# Fitting a minibinder to a histidine-containing phosphotransfer protein

How do you cover an oily patch when it has charges around its rim? Nonpolar side chains gain from being buried, while charged ones resist losing their water unless they find a partner. That is the problem posed by a helical face of the histidine-containing phosphotransfer protein from Cannabis sativa, where phenylalanines and leucines lie among aspartates and glutamates.

Here is the target: MVAFNHSQQLVYFYRSKQEQGILDSDFDLLETCRVEGNPLFLSEIIDFFIKDTDEKMEELTRFMSVETDDFNFSKIDQVAHNIKGCSASIGGCRVALACQEFHQACNHKSKEECLSIFRKVKQEYKILHDTLTQMRQMDKAKHGGGSSSSEN

And here is our starting binder, 75 residues long: SEEEEEEEEEEEKKEKARRFRRLFETMLEVAKKEPDPELRRKYLNLARSFLEAYGDIDEELKEELEELLEELEAQ

Computed backbone of the complex, before any changes:
Amino acid sequence: MVAFNHSQQLVYFYRSKQEQGILDSDFDLLETCRVEGNPLFLSEIIDFFIKDTDEKMEELTRFMSVETDDFNFSKIDQVAHNIKGCSASIGGCRVALACQEFHQACNHKSKEECLSIFRKVKQEYKILHDTLTQMRQMDKAKHGGGSSSSEN
Amino acid sequence: SEEEEEEEEEEEKKEKARRFRRLFETMLEVAKKEPDPELRRKYLNLARSFLEAYGDIDEELKEELEELLEELEAQ
């Protein structure tokens, strides 16, 4: 049994996610940065994105939980804009599009629209989060200890 | 114990800043080597998005990296 090429597994995986529309072609930029620049680039940028976006999603949850009179559309719009930019930069196009719709809900000053869009953002982020977590696991697995043939 | 927690938090912030710089500089290095101007612009846009999203970790570092990015964007 020949050892699998872990770099080929990772590339095959994210290409599959691009075909499903979960990631767009901007993710190719990150892969090039890994290959041509820093072998830890992908796992590290995924760590940055997940940590930051998890915090922003928790912040949005708090904003969505307040009474209508206390609803801060301006702050929600700001946080959603940040999530849109970060998601787009790593190829998370579906999360970015949902966050763009969130901007319109805030412009309408509609709590009900914001709640509806937030459910969509949470759904898309879970898909992206699971995808990125799997890639991080694949990337870290190839950086495991000493070389050994025929394992896995 | 409180002093240990403060030292661990400060060390974590310093480590996060070092990782941020390394990632950002990698994006710029790849951009500098890219002969296709449209693709090079995409790497610079990636670096700018990353800086805007995460640069608040360290304001002095953010200002330093902003200047570097602006120089490359002007080329």
């Amino acid at each position: 049994m020949v050892a699998f090429n872990h770099s080929q597994q990772l590339v095959y995986f994210y290409r599959s996610k691009q075909e499903q529309g979960i990631l767009d072609s901007d993710f190719d930029l990150l892969e090039t940065c890994r290959v041509e620049g820093n072998p830890l680039f992908l796992s590290e940028i995924i760590d940055f994105f997940i940590k930051d976006t998890d915090e922003k999603m928790e912040e949005l949850t708090r904003f969505m939980s307040v009474e209508t009179d206390d609803f801060n559309f301006s702050k929600i719009d700001q946080v959603a804009h940040n999530i849109k930019g970060c998601s787009a930069s790593i190829g998370g196009c579906r999360v970015a599009l949902a966050c763009q719709e969130f901007h319109q809900a805030c412009n309408h000053k509609s709590k009900e629209e914001c709640l509806s869009i937030f459910r969509k953002v949470k759904q898309e982020y879970k898909i992206l989060h699971d995808t990125l977590t799997q890639m991080r696991q694949m990337d870290k697995a190839k950086h495991g200890g000493g070389s050994s043939s025929s394992e896995n | 114990s409180e002093e240990e927690e403060e030292e661990e938090e400060e060390e974590e912030k310093k480590e996060k800043a070092r990782r941020f710089r390394r990632l950002f500089e990698t994006m710029l290095e790849v951009a500098k080597k890219e002969p296709d101007p449209e693709l090079r612009r995409k790497y610079l846009n990636l670096a700018r998005s990353f800086l805007e999203a995460y640069g608040d970790i360290d304001e002095e570092l953010k200002e330093e990296l902003e200047e570097l990015l602006e120089e490359l964007e002007a080329q």

Nobody has measured binding here; every structure and effect comes from a prediction model.

Two binder helices meet the site. The first runs along the target's F48, E44, F41 and C33, and the second reaches from the target's L29 across to F48 and D52. In each trial, a script edits the binder, and we compare the result with the best so far, which we call the working design.

## R19M/M27N/F50H

We begin with R19M/M27N/F50H, which ranks far worse. The model cannot place this binder reliably, so we have only the old contacts to go on. On the first helix, R19 forms a salt bridge with the target's E44, and M27 rests against its F41. On the second, F50 covers the target's I45 and F48. Removing a charge pair while making hydrophobic positions polar is plausibly too much, though we cannot apportion the blame.

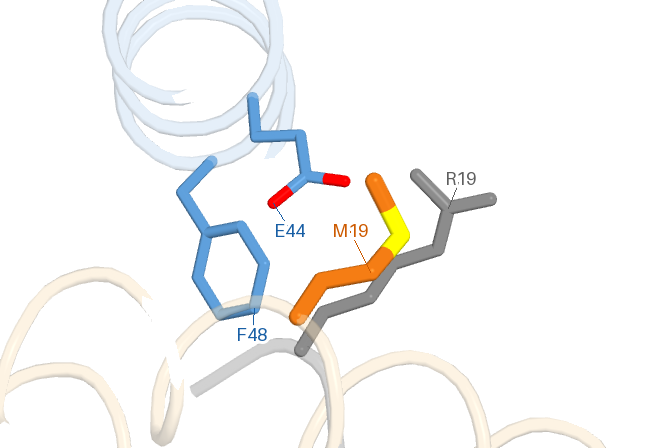
R19M near the target's E44 and F48, with the variant laid onto the earlier pose; close-ups show old side chains in gray, new ones in orange and target residues in blue. Dashes in these pictures mark polar contacts in a single prediction; only those that persist from model to model count as bonds in the text.

## E4S

With E4S, computed binding is essentially unchanged. This position lies early in the first helix, where neither glutamate nor serine keeps contact with the target. We stay with the starting design.

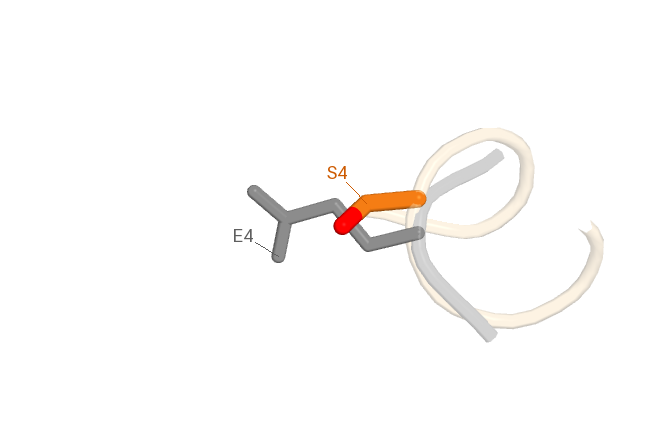
E4S, with no target residue near enough to draw.

## E8M

One turn along, E8M also ranks about level. Methionine finds no lasting partner, just as glutamate found none, so the extra hydrophobic surface presumably has nothing to cover. We leave it behind.

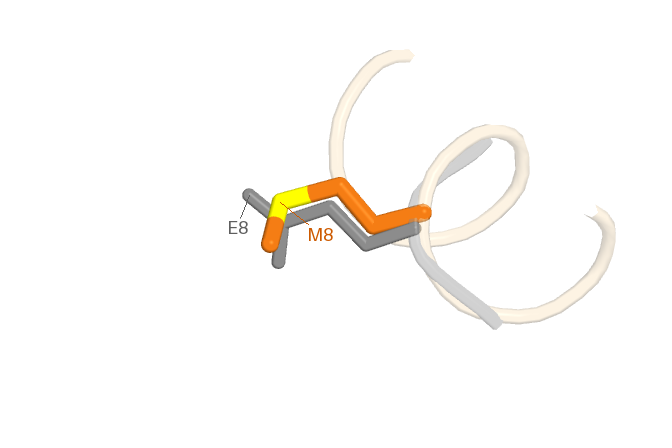
E8M, with the old binder laid onto the new pose and no target residue close enough to show.

## F20M/R22K/K42R

F20M/R22K/K42R is predicted to bind more tightly. On the first helix, M20 keeps the contact with the target's F48, while K22 only grazes the target's E44, which arginine had paired with. On the second, R42 still lies against the target's L29, and now adds a salt bridge to D26 and a hydrogen bond to the backbone of S25. The binder's K16 also gains a salt bridge to the target's D52.

Arginine's broad, charged tip can serve several acceptors at once, which makes it a tempting explanation, but the edits arrive together. All three enter the working design.

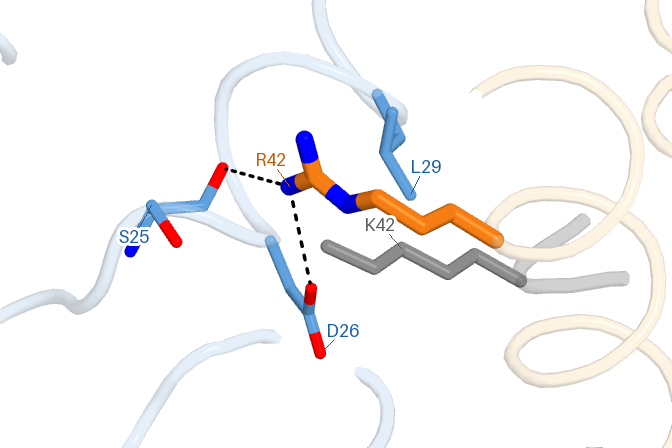
K42R beside the target's S25, D26 and L29.

## R19K/L46Y/F50Q

Predicted affinity is far lower for R19K/L46Y/F50Q. K19 and Y46 keep their predecessors' partners, but Q50 gives up the target's I45 and F48 and hydrogen-bonds to its S89. The binder's R42 also loses the target's S25 and L29. A hydrogen bond may be poor compensation for uncovering nonpolar surface, and we discard the set.

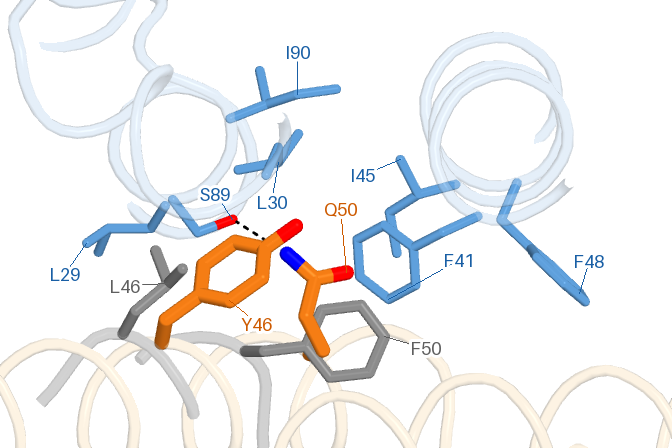
L46Y and F50Q among the target's L29, L30, I45, F48 and S89.

## F50Y/A53R/Y54L

F50Y/A53R/Y54L, all on the second helix, underperforms in silico. Y50 retains the target's I45 but loses F48 and S89. R53 touches the target's C86, where the small alanine fitted against both G85 and C86. L54 no longer reaches the target's F48, D52 or C86. Thinner coverage of F48 is a likely cost, and the working design stands.

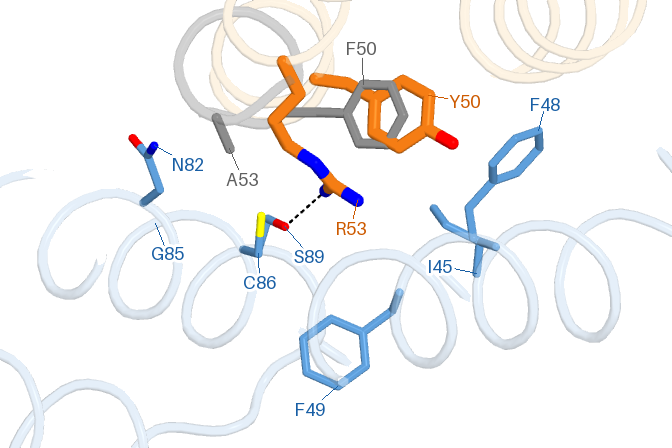
A53R and F50Y with the target's I45, F48, G85, C86 and S89.

## Y43D

Y43D makes little difference to predicted affinity. The second helix's tyrosine touches the target's L29 and hydrogen-bonds to its T32, whereas aspartate keeps only L29. We do not adopt it, but it suggests that the ring and its hydrogen bond are dispensable.

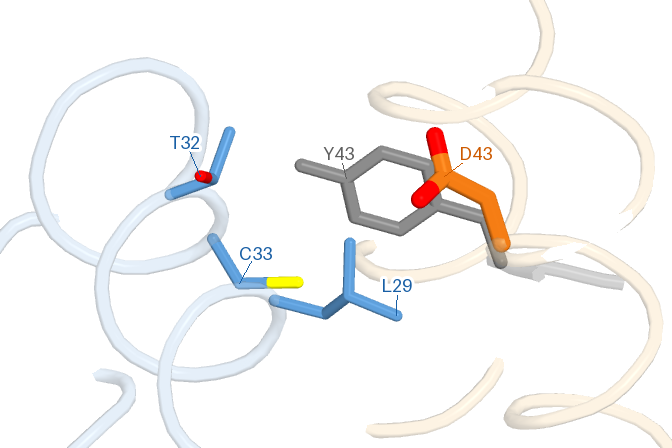
Y43D facing the target's L29, T32 and C33.

## L23N

Computed binding goes down with L23N. From the first helix, leucine nestles among the target's F41, E44, I45 and F48. Asparagine keeps F41 and makes hydrogen bonds to the target's N38 and E44, but lets go of I45 and F48. Those bonds probably do little more than replace bonds to water, while hydrophobic contact is lost. Leucine stays.

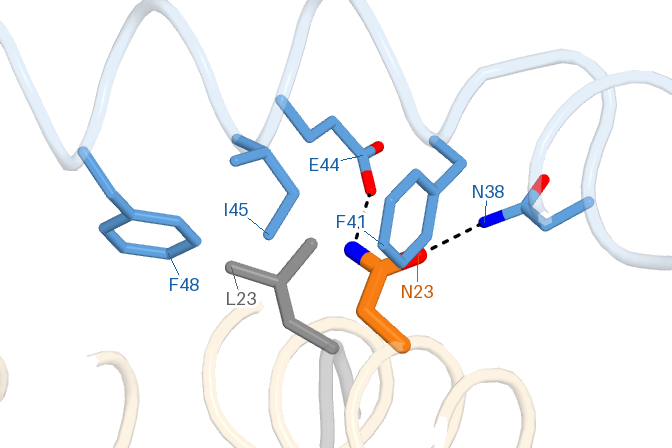
L23N amid the target's N38, F41, E44, I45 and F48.

## Y43L

Y43L outperforms the working design in silico. Leucine touches the target's L29 and gives up T32, and elsewhere the binder's V30 gains contact with the target's E36. Aspartate kept the same partner without a benefit, so the likely difference is chemical: a nonpolar side chain makes a better neighbor for L29 than a charged one. We carry L43 forward.

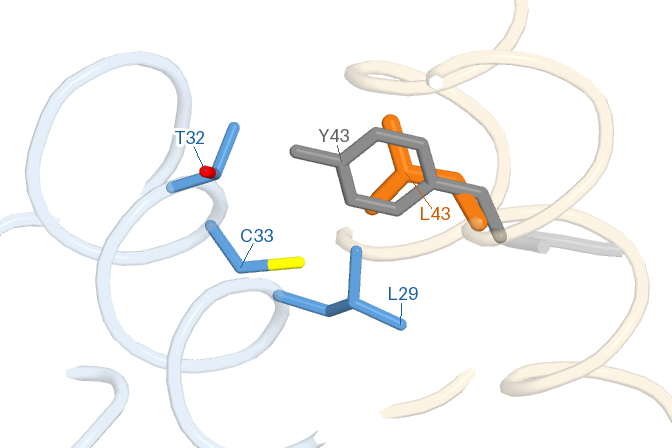
Y43L next to the target's L29, T32 and C33.

## R19K/L23E/L39F

The combination R19K/L23E/L39F is predicted to bind more weakly. K19 keeps the target's F48, and F39, on the second helix, adds contact with the target's L29 and T32. But E23 loses F48 and brings a negative charge close to the target's E44. That may outweigh anything the new ring offers, and we keep none of these edits.

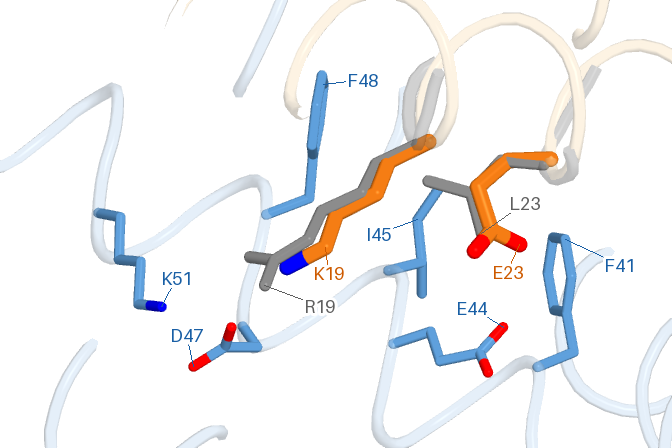
L23E and R19K near the target's F41, E44, I45 and F48.

## L23K/M27K/R42V

For L23K/M27K/R42V, computed binding drops steeply, and no dependable pose emerges. Lysines replace side chains that covered the target's F41, and valine cannot reproduce arginine's bonds to the target's S25 and D26. Either change could be costly, and the set is dropped.

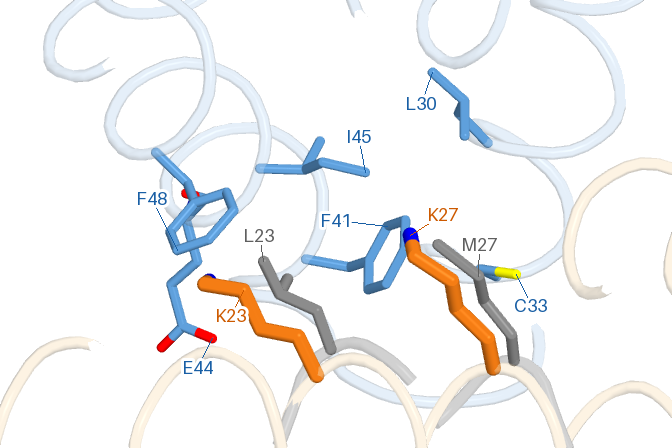
L23K and M27K, laid onto the earlier pose, with the target's C33, F41, E44, I45 and F48.

## R42W

R42W ranks far worse, even as a lone edit. The model cannot settle on a placement, so we have no new contacts to inspect. Tryptophan is bulky and uncharged, and cannot form a salt bridge with the target's D26. We infer that this spot needs more than a large surface to lay against the target's L29, and R42 remains.

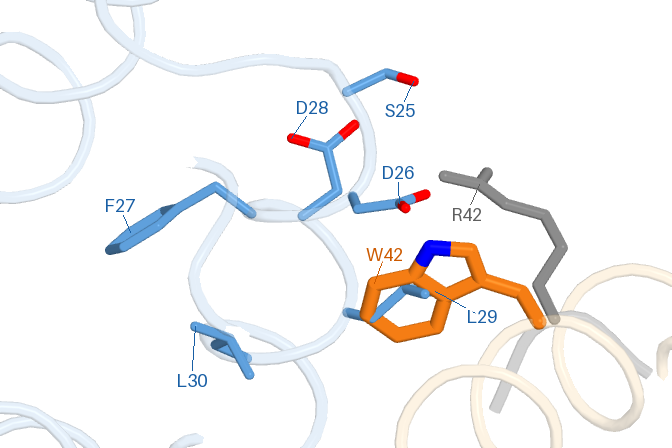
R42W, laid onto the earlier pose, beside the target's S25, D26 and L29.

## L23F/R42K/F50M

L23F/R42K/F50M has lower predicted affinity. F23 preserves leucine's partners. K42 keeps the target's L29 but loses S25 and D26, so a positive charge alone does not seem to reproduce arginine's bonds. M50 holds the target's I45 but loses F48. We pass on the set, without a separate verdict on F23.

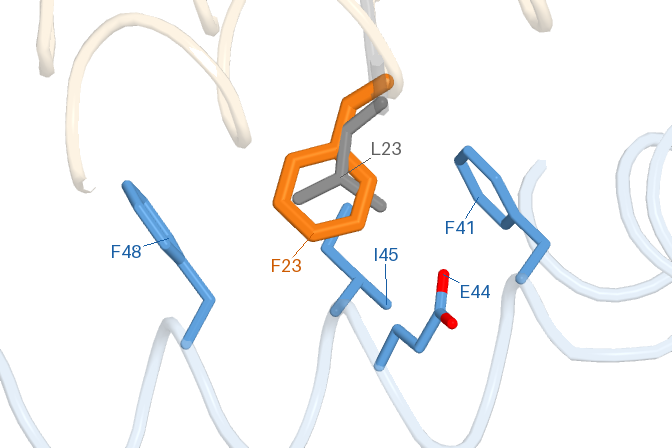
L23F against the target's F41, E44, I45 and F48.

## L23E

On its own, L23E ranks worse. Glutamate hydrogen-bonds to the target's N38, but abandons I45 and F48 and sits near the like charge of E44. The binder's R19 gains a salt bridge to that E44 as K22 loses its own. As with asparagine, new polar contacts apparently cannot replace leucine's hydrophobic fit, so we keep L23.

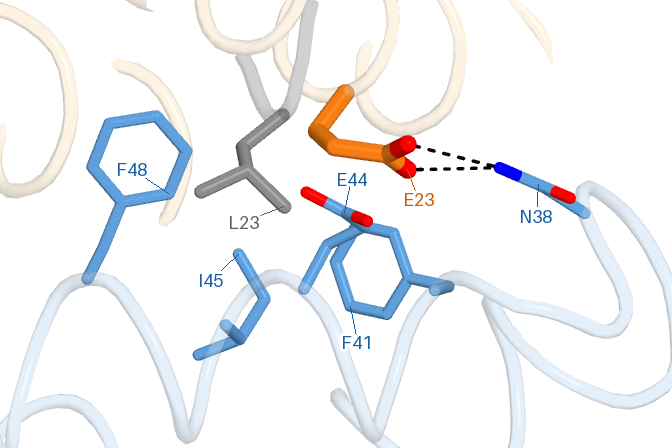
L23E with the target's N38, F41, E44, I45 and F48.

## V30N/R42L/A53E

V30N/R42L/A53E is predicted to bind much more weakly. The binder shifts on the target. N30, on the first helix, keeps the target's C33 but loses E36. L42 touches the target's D26 and L29 without arginine's polar bonds, and E53 leaves the target's G85 and C86. With losses on both helices, we cannot single out a cause, and nothing is retained.

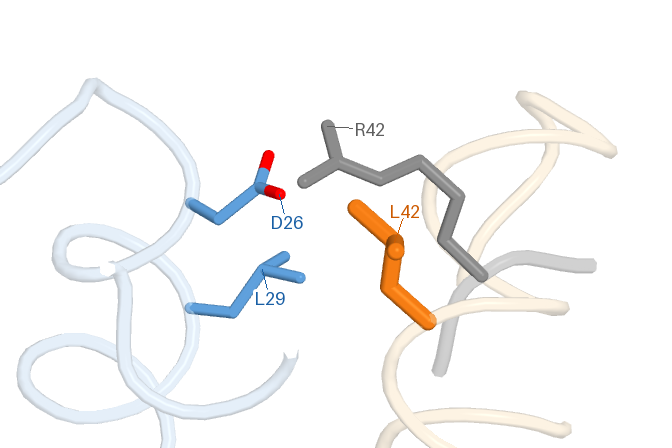
R42L by the target's D26 and L29, with the old binder laid onto the new pose.

## F50M

Taken alone, F50M lowers computed binding. Methionine merely brushes the target's S89 and no longer covers its I45 and F48. Being hydrophobic seems insufficient here; phenylalanine's flat, rigid ring probably spans this surface better than a flexible chain. F50 stays.

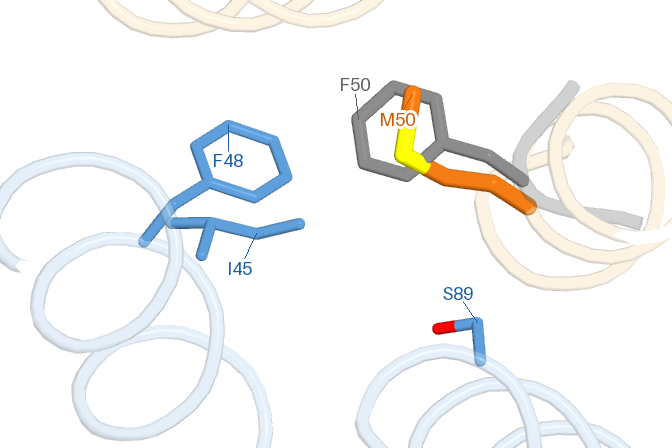
F50M near the target's I45, F48 and S89.

## M20I/Y54S/I57Y

M20I/Y54S/I57Y underperforms by a wide margin in silico. I20 still touches the target's F48, and Y57 gains contact with its F48 and K51. But little S54 scarcely reaches F48 and loses the target's D52 and C86, while the binder's R19 also slips off F48. A ring at 57 may be no substitute for one at 54, and the working design is unchanged.

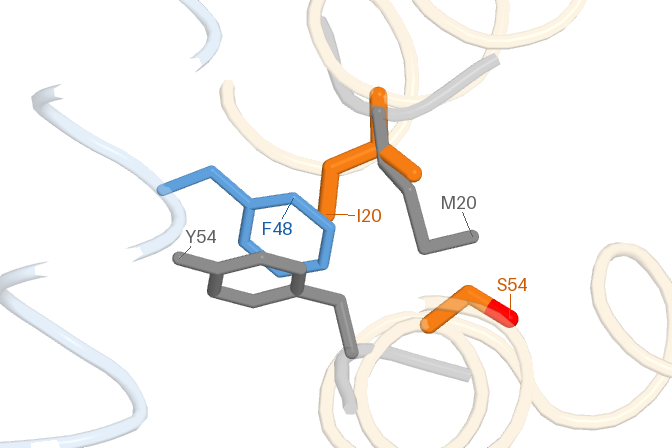
Y54S and M20I around the target's F48, with the old binder laid onto the new pose.

## M20Y/V30M/F50Y

Predicted affinity falls sharply with M20Y/V30M/F50Y. The placement is too uncertain for contacts to explain the result. Each edit enlarges a side chain already touching the target, at F48 for positions 20 and 50 and at C33 for position 30. Crowding is possible, but that is a guess. We set the variant aside.

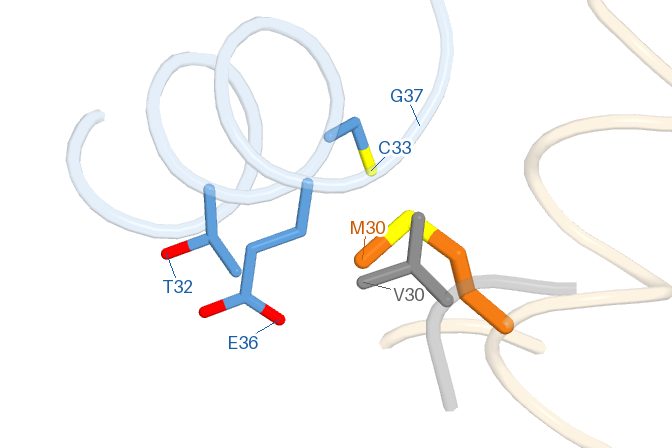
V30M with the target's T32, C33, E36 and G37.

## K16R/L23N/R42S

K16R/L23N/R42S ranks much worse. The pose moves, and R16 loses lysine's contacts with the target's F48 and D52. N23 again trades hydrophobic contact for hydrogen bonds to the target's N38 and E44. S42 hydrogen-bonds to the target's D26 but supplies no charge. The binder's R19 and M20 leave F48 too, so the losses spread beyond the edited positions. We drop this set.

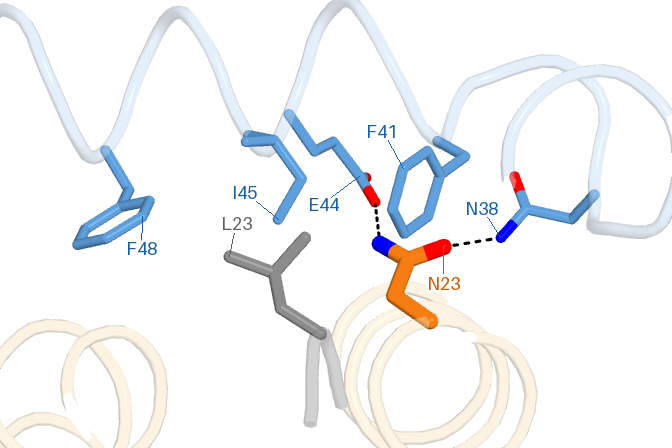
L23N alongside the target's N38, F41, E44, I45 and F48.

## What this target wants

The best design carries F20M/R22K/K42R/Y43L, and it ranks far better than the start, with a confidently modelled interface.

Here is its sequence: SEEEEEEEEEEEKKEKARRMRKLFETMLEVAKKEPDPELRRRLLNLARSFLEAYGDIDEELKEELEELLEELEAQ

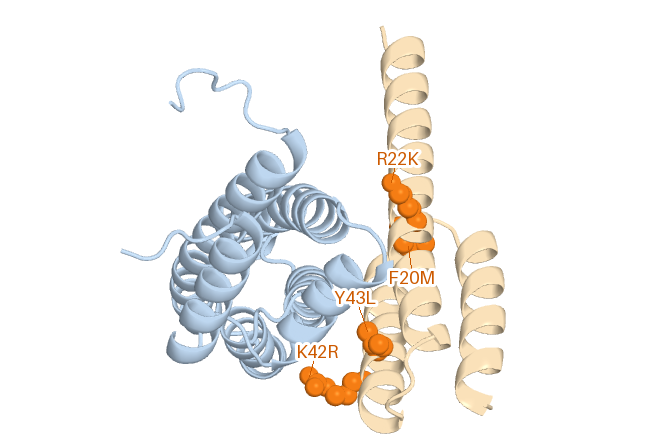
The final complex, with the target in pale blue, the binder in pale orange and side chains that differ from the start as orange spheres.

The predictions favor a well-fitted hydrophobic center. The binder's L23 and F50 cover the target's I45 and F48, and single edits support keeping both. The binder's M20 and Y54 surround F48 further, M27 covers the target's F41, and small A53 fits against the target's G85 and C86, although evidence for these comes only from combined edits. Over the target's L29, the predictions prefer leucine at binder position 43, alongside L46.

At the rim, they favor positive charges matched to the target's acids. Above all, that means the binder's R42, reaching the target's D26 and the backbone of S25. The binder's K16 also pairs with the target's D52, and in the final model K22 pairs with the target's E44.

What the predictions discourage is polar or acidic side chains at binder position 23, losing the phenylalanine at 50 or the arginine at 42, and probably shrinking Y54. On this surface, a new hydrogen bond is not expected to make up for lost hydrophobic contact in the center.